Reading a nanobody interface on a bacterial OmpR/PhoB-type domain

The target is an OmpR/PhoB-type domain-containing protein from an Erysipelotrichaceae bacterium, and the binder is a nanobody. Domains of this family typically bind DNA in bacterial response regulators. Everything below is computed, not measured: the structures are predicted, and each binding verdict rests on how the predicted interface scores.

Target sequence: MEINMKLHLNKETRTVTSNGKSSRLTPIEYDILSYLMKHEDEVKSPEEIYQNVWKDDPFDCHLVISVHMRHIREKIEINPSRPQLIRVLRGKGYRFRESE

Starting nanobody: QVQLVETGGGSVQAGDSLTLSCAASERDLSNTIMGWYRQVPGKEREPVAALLVDSGGTNYADSVEGRFTISRDNAKNTMYLRMSSLKPEDTAVYYCAAYHVLMRTRRYAYWGQGTQVTVSS

Modelled complex:
């Protein structure tokens, strides 16, 4: 049976609900996740994500984004080491998709 | 506070190699990016290389890729920049830097005092 559980993002509390579990997001985590959810199915490079959140384009964008992405996955994925919602497309970036 | 101390600068000839070291005072550098920057008088400080402590992931400026290698020895809490095939254009003051990725309001960097590298043709 396919389970179609949607993430719910509460802007006022910066809380994400996933698979019946609620977690508080840091302001940066919220901004990254909301950006990816707004652009569901689009691949976003670390540089695009960074520029959206910080309005800057630093040398080490992919390193910074990888840390925040790990923490987001710990909060929204059933198994963070086998992510289903936020996947990496090698050499391209990150994609959010809920339809799994 | 993180204190960073660079060593290993000096004068060399074009084509030579040189290794810079950066000792860090802070033991727990999780979620920390460490890096090397360089500055020529009258110009802005520019990035050279960066390393994410947690994963060992790296990035390099285009001008040094293939010639420079950033690495870290966790046991010694020391970061290195191995510079090969040095060119006169690599002449600069080199700075070690560190910052915590999870800073919420702004990104802050801790900087060493710098070490001079001079490459003669």
């Amino acid at each position: 049976m396919e389970i179609n559980m949607k993430l719910h993002l509460n802007k006022e509390t910066r809380t994400v609900t996933s698979n019946g579990k609620s977690s508080r997001l840091t302001p940066i985590e919220y901004d990254i996740l909301s950006y990816l959810m707004k652009h569901e199915d689009e691949v976003k490079s670390p540089e695009e994500i960074y520029q959206n959140v910080w309005k800057d384009d630093p040398f080490d964008c992919h390193l910074v984004i990888s840390v925040h992405m790990r923490h987001i996955r710990e909060k929204i994925e059933i198994n963070p080491s086998r992510p289903q919602l936020i996947r990496v497309l090698r050499g391209k970036g990150y994609r959010f998709r809920e339809s799994e | 506070q993180v204190q960073l101390v660079e060593t290993g600068g000096g004068s060399v000839q074009a084509g030579d190699s040189l290794t810079l070291s950066c000792a860090a005072s802070e033991r727990d550098l999780s979620n920390t990016i460490m890096g090397w920057y360089r500055q020529v008088p009258g110009k802005e400080r520019e990035p050279v290389a960066a390393l994410l402590v947690d994963s060992g992931g790296t990035n390099y400026a285009d001008s040094v890729e293939g010639r420079f290698t950033i690495s870290r020895d966790n046991a010694k809490n020391t970061m290195y920049l191995r510079m090969s095939s040095l060119k006169p254009e690599d002449t600069a003051v080199y700075y070690c830097a560190a910052y915590h990725v999870l800073m919420r309001t702004r990104r802050y960097a801790y900087w060493g005092q710098g070490t001079q590298v001079t490459v003669s043709s």

Numbering simply counts along each chain. In the starting model, all three CDR loops of the nanobody meet the target. Binder residues I33, L52 and V101 lie against a greasy helical patch formed by the target's L63, V64 and V67. Binder N31 and D54 both reach the target's R70, while P47, A50 and N59 gather around its F59. In CDR3, Y99 meets the target's D60 and L102 rests on its H71. This design is the first baseline, and each mutant is compared with the baseline of its moment.

Could you let me know whether L to V at position 102, together with R to N at position 107, is likely to hurt the interaction with the target? Both sit in CDR3. L102 rests on the target's H71, and R107 touches nothing steadily.
Prediction: No, the interaction probably stays the same, so the baseline stands. V102 only grazes the target's I28 and H68, and N107 still touches nothing. Binder R106 gains a salt bridge with the target's D60, which may offset the thinner contact from the smaller valine.

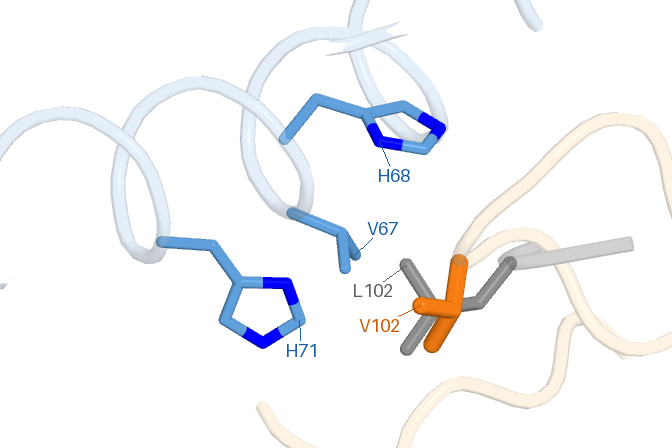
L102V close-up, with the old side chain in gray, the new one in orange and the target's V67, H68 and H71 in blue. Dashes in these pictures mark polar contacts in a single prediction; a bond that most other predictions lack is treated as absent in the text.

Give me a call on V to F at position 101: keep, cut or indifferent? This CDR3 valine packs against the target's V64, V67 and H68, and its backbone hydrogen-bonds to H68.
Prediction: Cut; binding worsens, and the valine stays. F101 keeps all of those contacts, but binder T58 loses its backbone hydrogen bond to the target's H62, and L102 comes away from H71. The larger ring probably fits at its neighbors' expense.

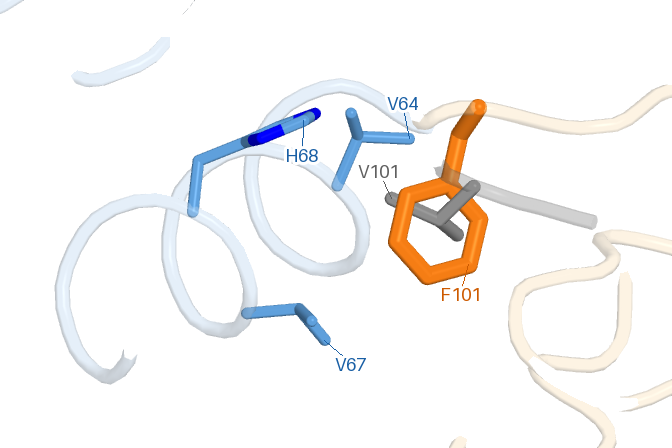
V101F close-up, with the target's V64, V67 and H68.

Does Y to replace V at position 101 tend to improve or spoil binding to the target? The old residue is the same valine, seated on V64, V67 and H68.
Prediction: It tends to spoil it, and by a large margin, so the baseline is unchanged. The model doesn't settle on a trustworthy placement for this mutant, so its contacts can't be read. Tyrosine's bulk and polar hydroxyl plausibly suit this greasy spot poorly.

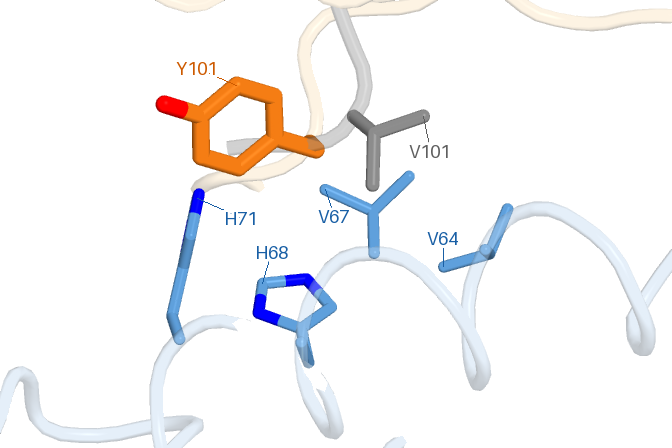
V101Y close-up, with the target's V64, V67, H68 and H71.

I'm planning to introduce R to L at position 107. What happens to binding? This CDR3 arginine has no steady contact with the target.
Prediction: Binding stays put, and the edit isn't carried forward. L107 makes no steady contact either. Nearby, binder R104 gains a hydrogen bond to the backbone of the target's V53 and R106 a salt bridge with D60, while L102 loses its packing on H71. Those changes may roughly cancel.

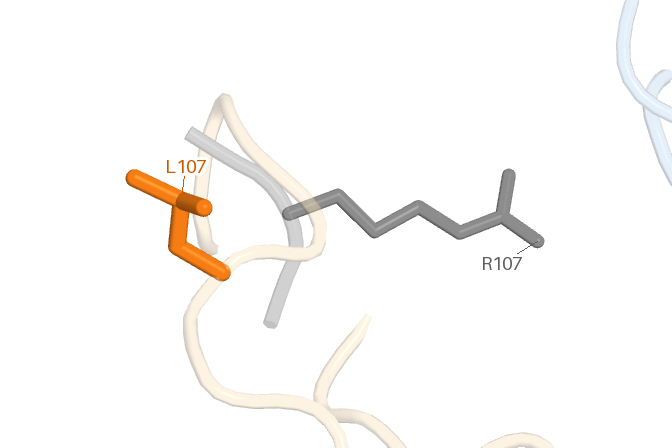
R107L close-up, with the old binder laid onto the new pose and no target residue near enough to draw.

If the mutant with R to W at position 107 were built, would it beat the baseline at binding the target? The arginine being replaced is still idle.
Prediction: Probably not; they'd be even, and the baseline stands. W107 makes no steady contact, so even a large aromatic side chain seems to find nothing to hold from here.

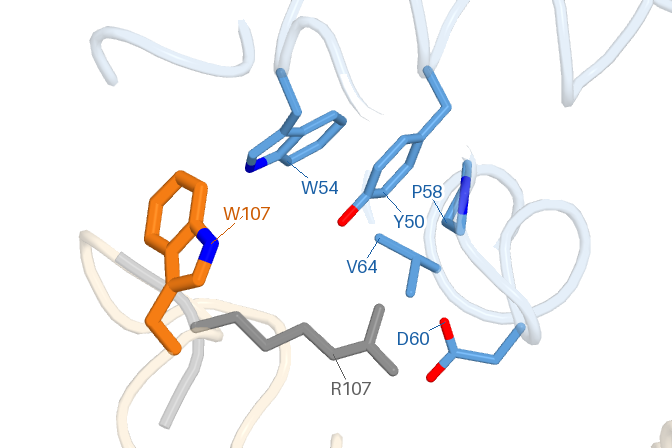
R107W close-up, with the target's Y50, W54, P58, D60 and V64.

Does Y to R at position 99 improve complementarity at the interface with the target? This CDR3 tyrosine hydrogen-bonds to the target's D60 and packs on D60 and V64.
Prediction: No, binding is unchanged, and Y99 stays. R99 forms a salt bridge with D60, as opposite charges would suggest, and binder R104 gains a hydrogen bond to the backbone of V53. Against that, the tyrosine's packing is gone and binder I33 loses V64, so the mutant probably trades one kind of contact for another.

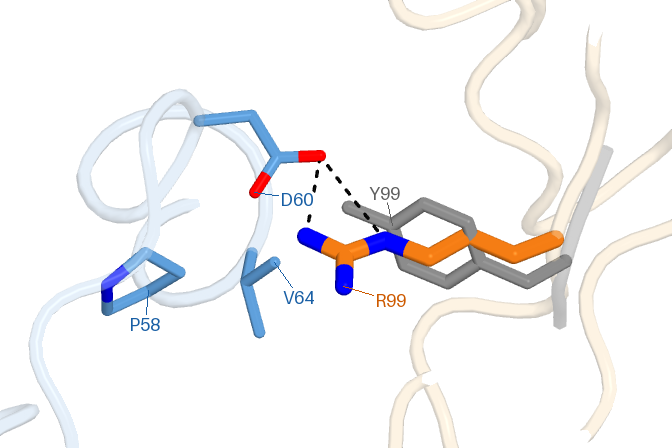
Y99R close-up, with the target's P58, D60 and V64.

Is G to V at position 57 likely to hurt the interaction with the target? This CDR2 glycine makes only slight contact with the target's L63.
Prediction: Yes, it likely hurts it, and the glycine stays. V57 does pack on L63, and R104 picks up the backbone of V53. But T58 loses its backbone hydrogen bond to H62, and binder N59 loses its packing on F59 and H62. The added bulk probably disturbs its neighbors more than it helps.

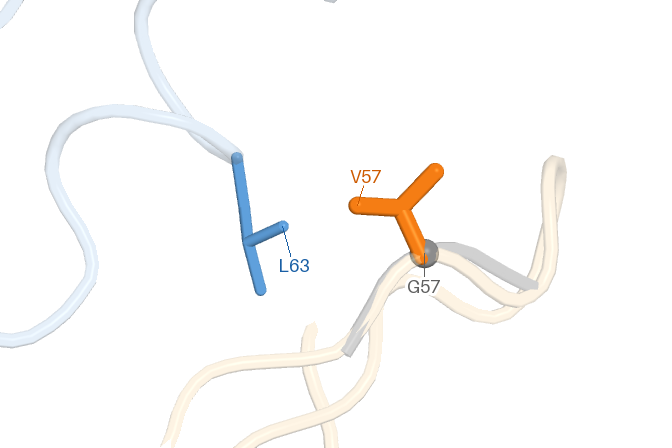
G57V close-up, with the target's L63.

R to Y at position 104: keep, cut or indifferent? In this baseline the CDR3 arginine only brushes the target's P27 and I28.
Prediction: Indifferent; binding is flat, and the arginine stays. Y104 packs on I28 and W54, and its backbone hydrogen-bonds to W54. An aromatic side chain can clearly find partners here, yet the contacts don't explain why the gain counts for so little.

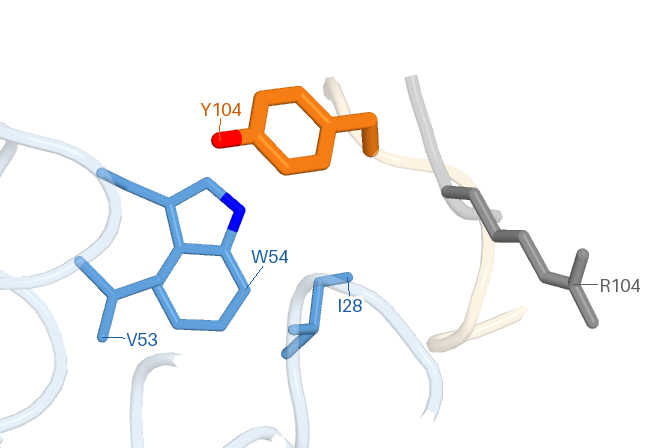
R104Y close-up, with the old binder laid onto the new pose and the target's I28, V53 and W54.

Does T to S at position 105 tend to improve or spoil binding to the target? This CDR3 threonine makes no steady contact.
Prediction: It tends to improve it, so S105 joins the baseline. The serine touches nothing itself, but its neighbors do more: R104 hydrogen-bonds to the backbone of V53, while R106 packs on the target's P58 and forms a salt bridge with D60. The slightly smaller side chain may let the loop settle better.

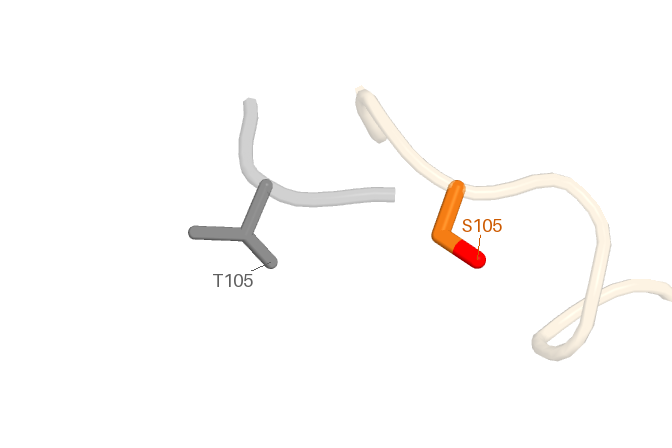
T105S close-up, with the old binder laid onto the new pose and no target residue near enough to draw.

What happens to binding if I introduce L to F at position 52 and T to F at position 58? Both are in CDR2. L52 packs on the target's L63 and V67, and T58 now lightly touches H62 and L63.
Prediction: Binding decreases, and by a lot; neither edit is kept. F52 still packs on L63 and V67, and the backbone of F58 hydrogen-bonds to H62. However, N31 and D54 both lose the target's R70, and I33 loses V64. Two added rings may crowd this area, though the pair can't show which one matters more.

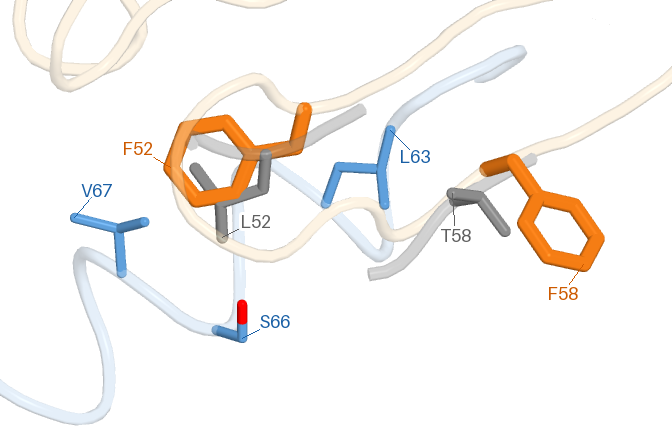
L52F and T58F close-up, with the target's L63, S66 and V67.

Would a mutant with I to V at position 33 and M to F at position 103 beat the baseline at binding the target? In CDR1, I33 packs on the target's D60, L63 and V64. In CDR3, M103 barely reaches I28.
Prediction: Most likely, yes, and both edits join the baseline. V33 keeps D60 and L63 but gives up V64, and F103 still only skims I28. R106 adds a hydrogen bond to the target's Y50, which may contribute. Credit can't be divided between the two edits.

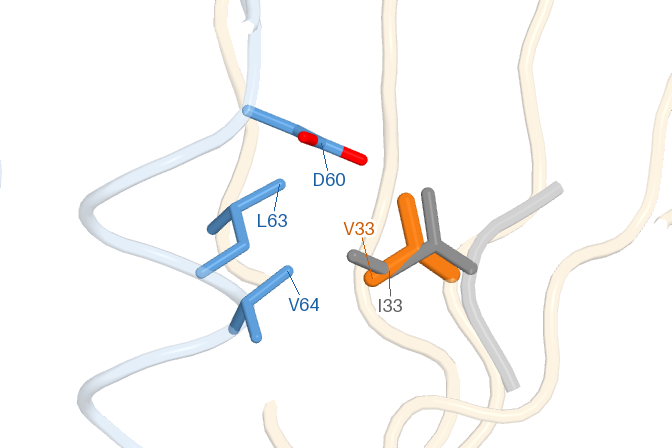
I33V close-up, with the target's D60, L63 and V64.

Does L to A at position 52 improve complementarity at the interface with the target? The leucine packs on L63 and V67.
Prediction: No, binding worsens severely, and L52 stays. A52 keeps L63 but loses V67. N31 also lets go of V67 and R70, and V33 loses D60, while R104 gains packing on W54. Alanine is probably too small to fill the space leucine occupies.

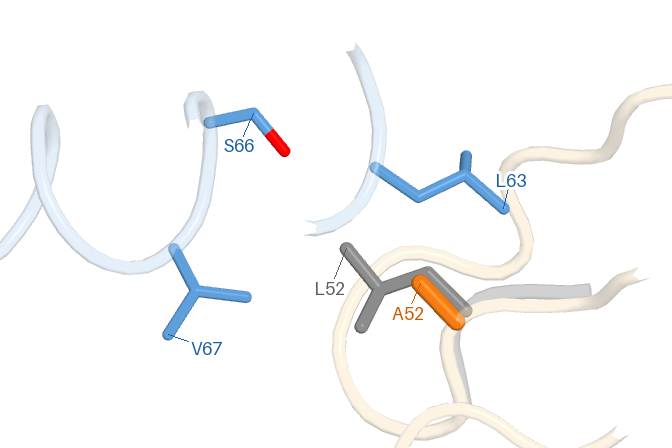
L52A close-up, with the target's L63, S66 and V67.

Is R to Y at position 106 likely to hurt the interaction with the target? This CDR3 arginine hydrogen-bonds to Y50, packs on P58 and forms a salt bridge with D60.
Prediction: Yes, it likely hurts it badly, so R106 stays. Y106 turns to the target's D56 instead, packing and hydrogen-bonding there. R104 gains packing on W54, but V33 loses D60 and L63. Tyrosine has no positive charge to pair with D60, which is the likeliest cost.

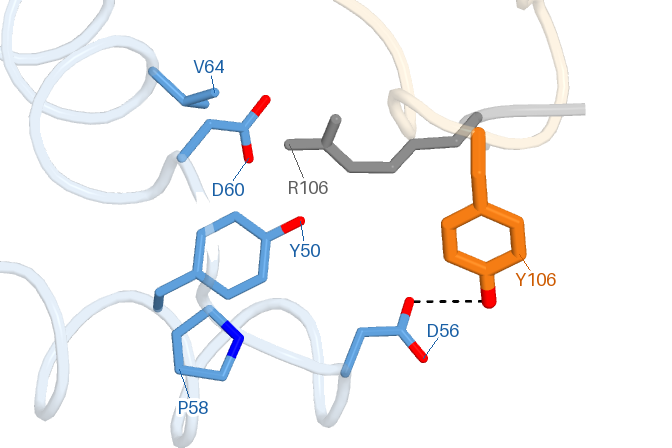
R106Y close-up, with the target's Y50, D56, P58, D60 and V64.

What's your call on G to S at position 57: keep, cut or indifferent? The glycine still makes only light contact with L63.
Prediction: Indifferent; binding is flat, and the glycine stays. S57 touches L63 just as lightly. T58 loses its backbone hydrogen bond to H62, so that loss alone doesn't seem decisive. Serine is probably small enough to be tolerated.

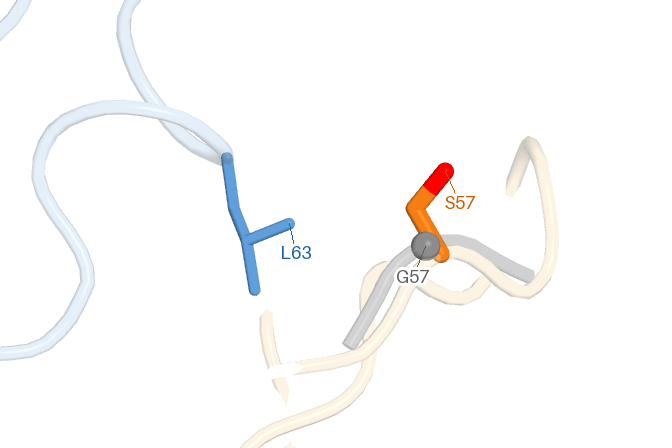
G57S close-up, with the target's L63.

Does the H to N substitution at position 100 tend to improve or spoil binding to the target? This CDR3 histidine has no steady contact with the target.
Prediction: It tends to improve it, and N100 joins the baseline. The asparagine makes no steady contact either, and nothing else in the interface visibly changes. The contacts don't explain this gain.

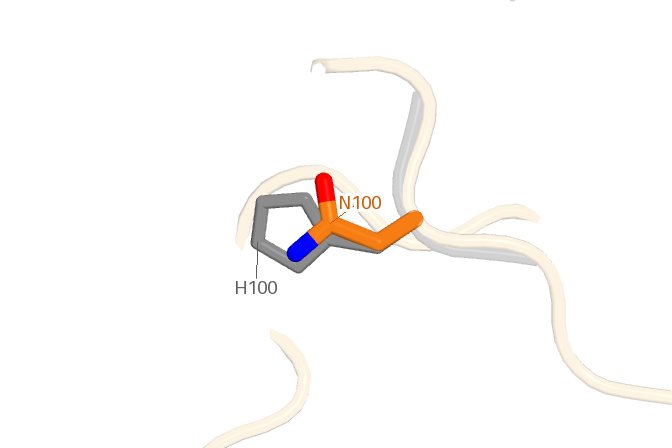
H100N close-up, with no target residue near enough to draw.

I'm considering R to N at position 104. What happens to binding? By this baseline the arginine is busy: it packs on I28, forms a salt bridge with the target's D31 and hydrogen-bonds to the backbone of V53, while its own backbone bonds to W54.
Prediction: Binding decreases sharply, and R104 stays. N104 holds none of those contacts. Y99 regains a hydrogen bond to D60, but V33 loses D60 and V101 loses its backbone bond to H68. Asparagine is shorter and uncharged, so it probably can't replace the arginine.

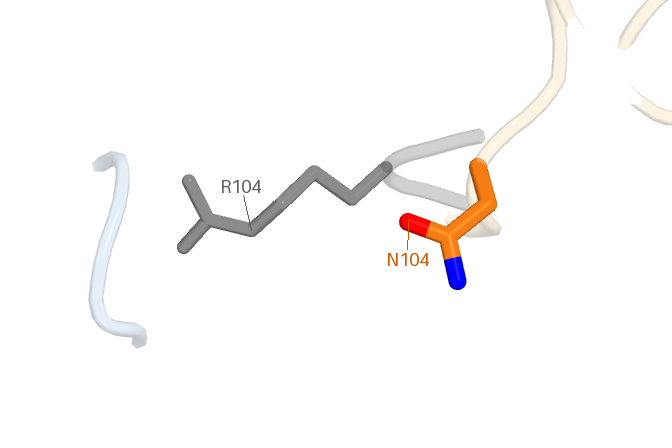
R104N close-up, with the old binder laid onto the new pose and no target residue near enough to draw.

Suppose R to M at position 104 were built instead: would it beat the baseline at binding the target? It replaces the same well-connected arginine.
Prediction: Probably not; it would fall far short, and the arginine stays. M104 packs on I28 and W54 and keeps the backbone bond to W54, and Y99 returns to D60 and V64. But the salt bridge with D31 and the bond to V53 disappear, V33 loses D60 and L63, and R106 leaves P58. Grease without charge is probably not enough here.

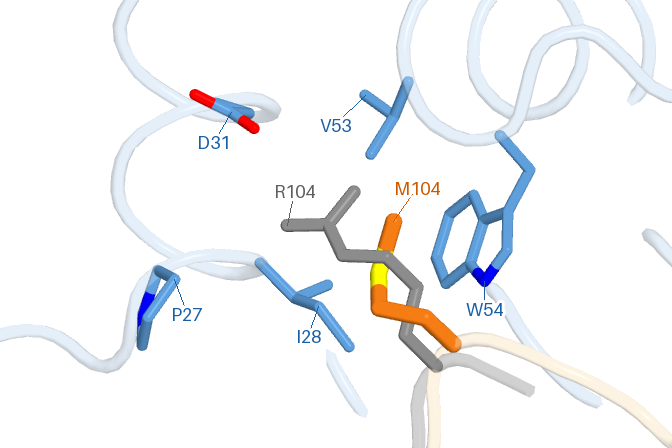
R104M close-up, with the target's P27, I28, D31, V53 and W54.

The overall best is therefore the baseline carrying I33V, H100N, M103F and T105S, predicted to bind far better than the starting design.

Final nanobody: QVQLVETGGGSVQAGDSLTLSCAASERDLSNTVMGWYRQVPGKEREPVAALLVDSGGTNYADSVEGRFTISRDNAKNTMYLRMSSLKPEDTAVYYCAAYNVLFRSRRYAYWGQGTQVTVSS

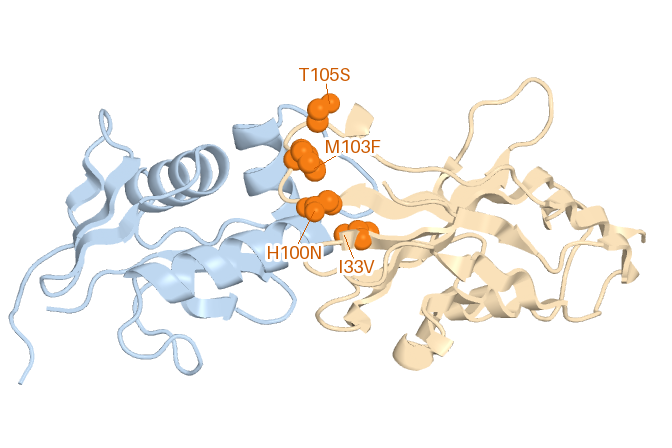
The whole final complex, with the target in pale blue, the binder in pale orange and the side chains that differ from the start as orange spheres.

What does this target want from a binder? The predictions favor a snug, greasy center flanked by well-placed charge. Against L63, V64 and V67, position 101 favors valine over phenylalanine or tyrosine. Position 52 favors leucine: alanine does far worse, and so does phenylalanine, though only tested alongside T58F. Position 33 accepts a branched aliphatic residue, with valine arriving in a winning pair.

Around the target's acidic D31 and D60, the predictions favor arginine at 104 and 106. Tyrosine at 104 breaks even while the arginine there is barely engaged, but once it is anchored, asparagine and methionine both cost a great deal. Position 99 takes tyrosine or arginine equally well. D54 pairs with the target's R70, and P47, A50 and N59 hold F59, though none of these four is tested by substitution.

Position 57 should stay small, since serine is tolerated and valine is not. Position 107 seems indifferent to what it carries. Serine at 105 and asparagine at 100 help without touching the target, a reminder that a loop residue can matter without direct contact. The main things to avoid are extra bulk at 101 or 57, a shrunken side chain at 52, and the loss of either CDR3 arginine once it has found its acidic partner.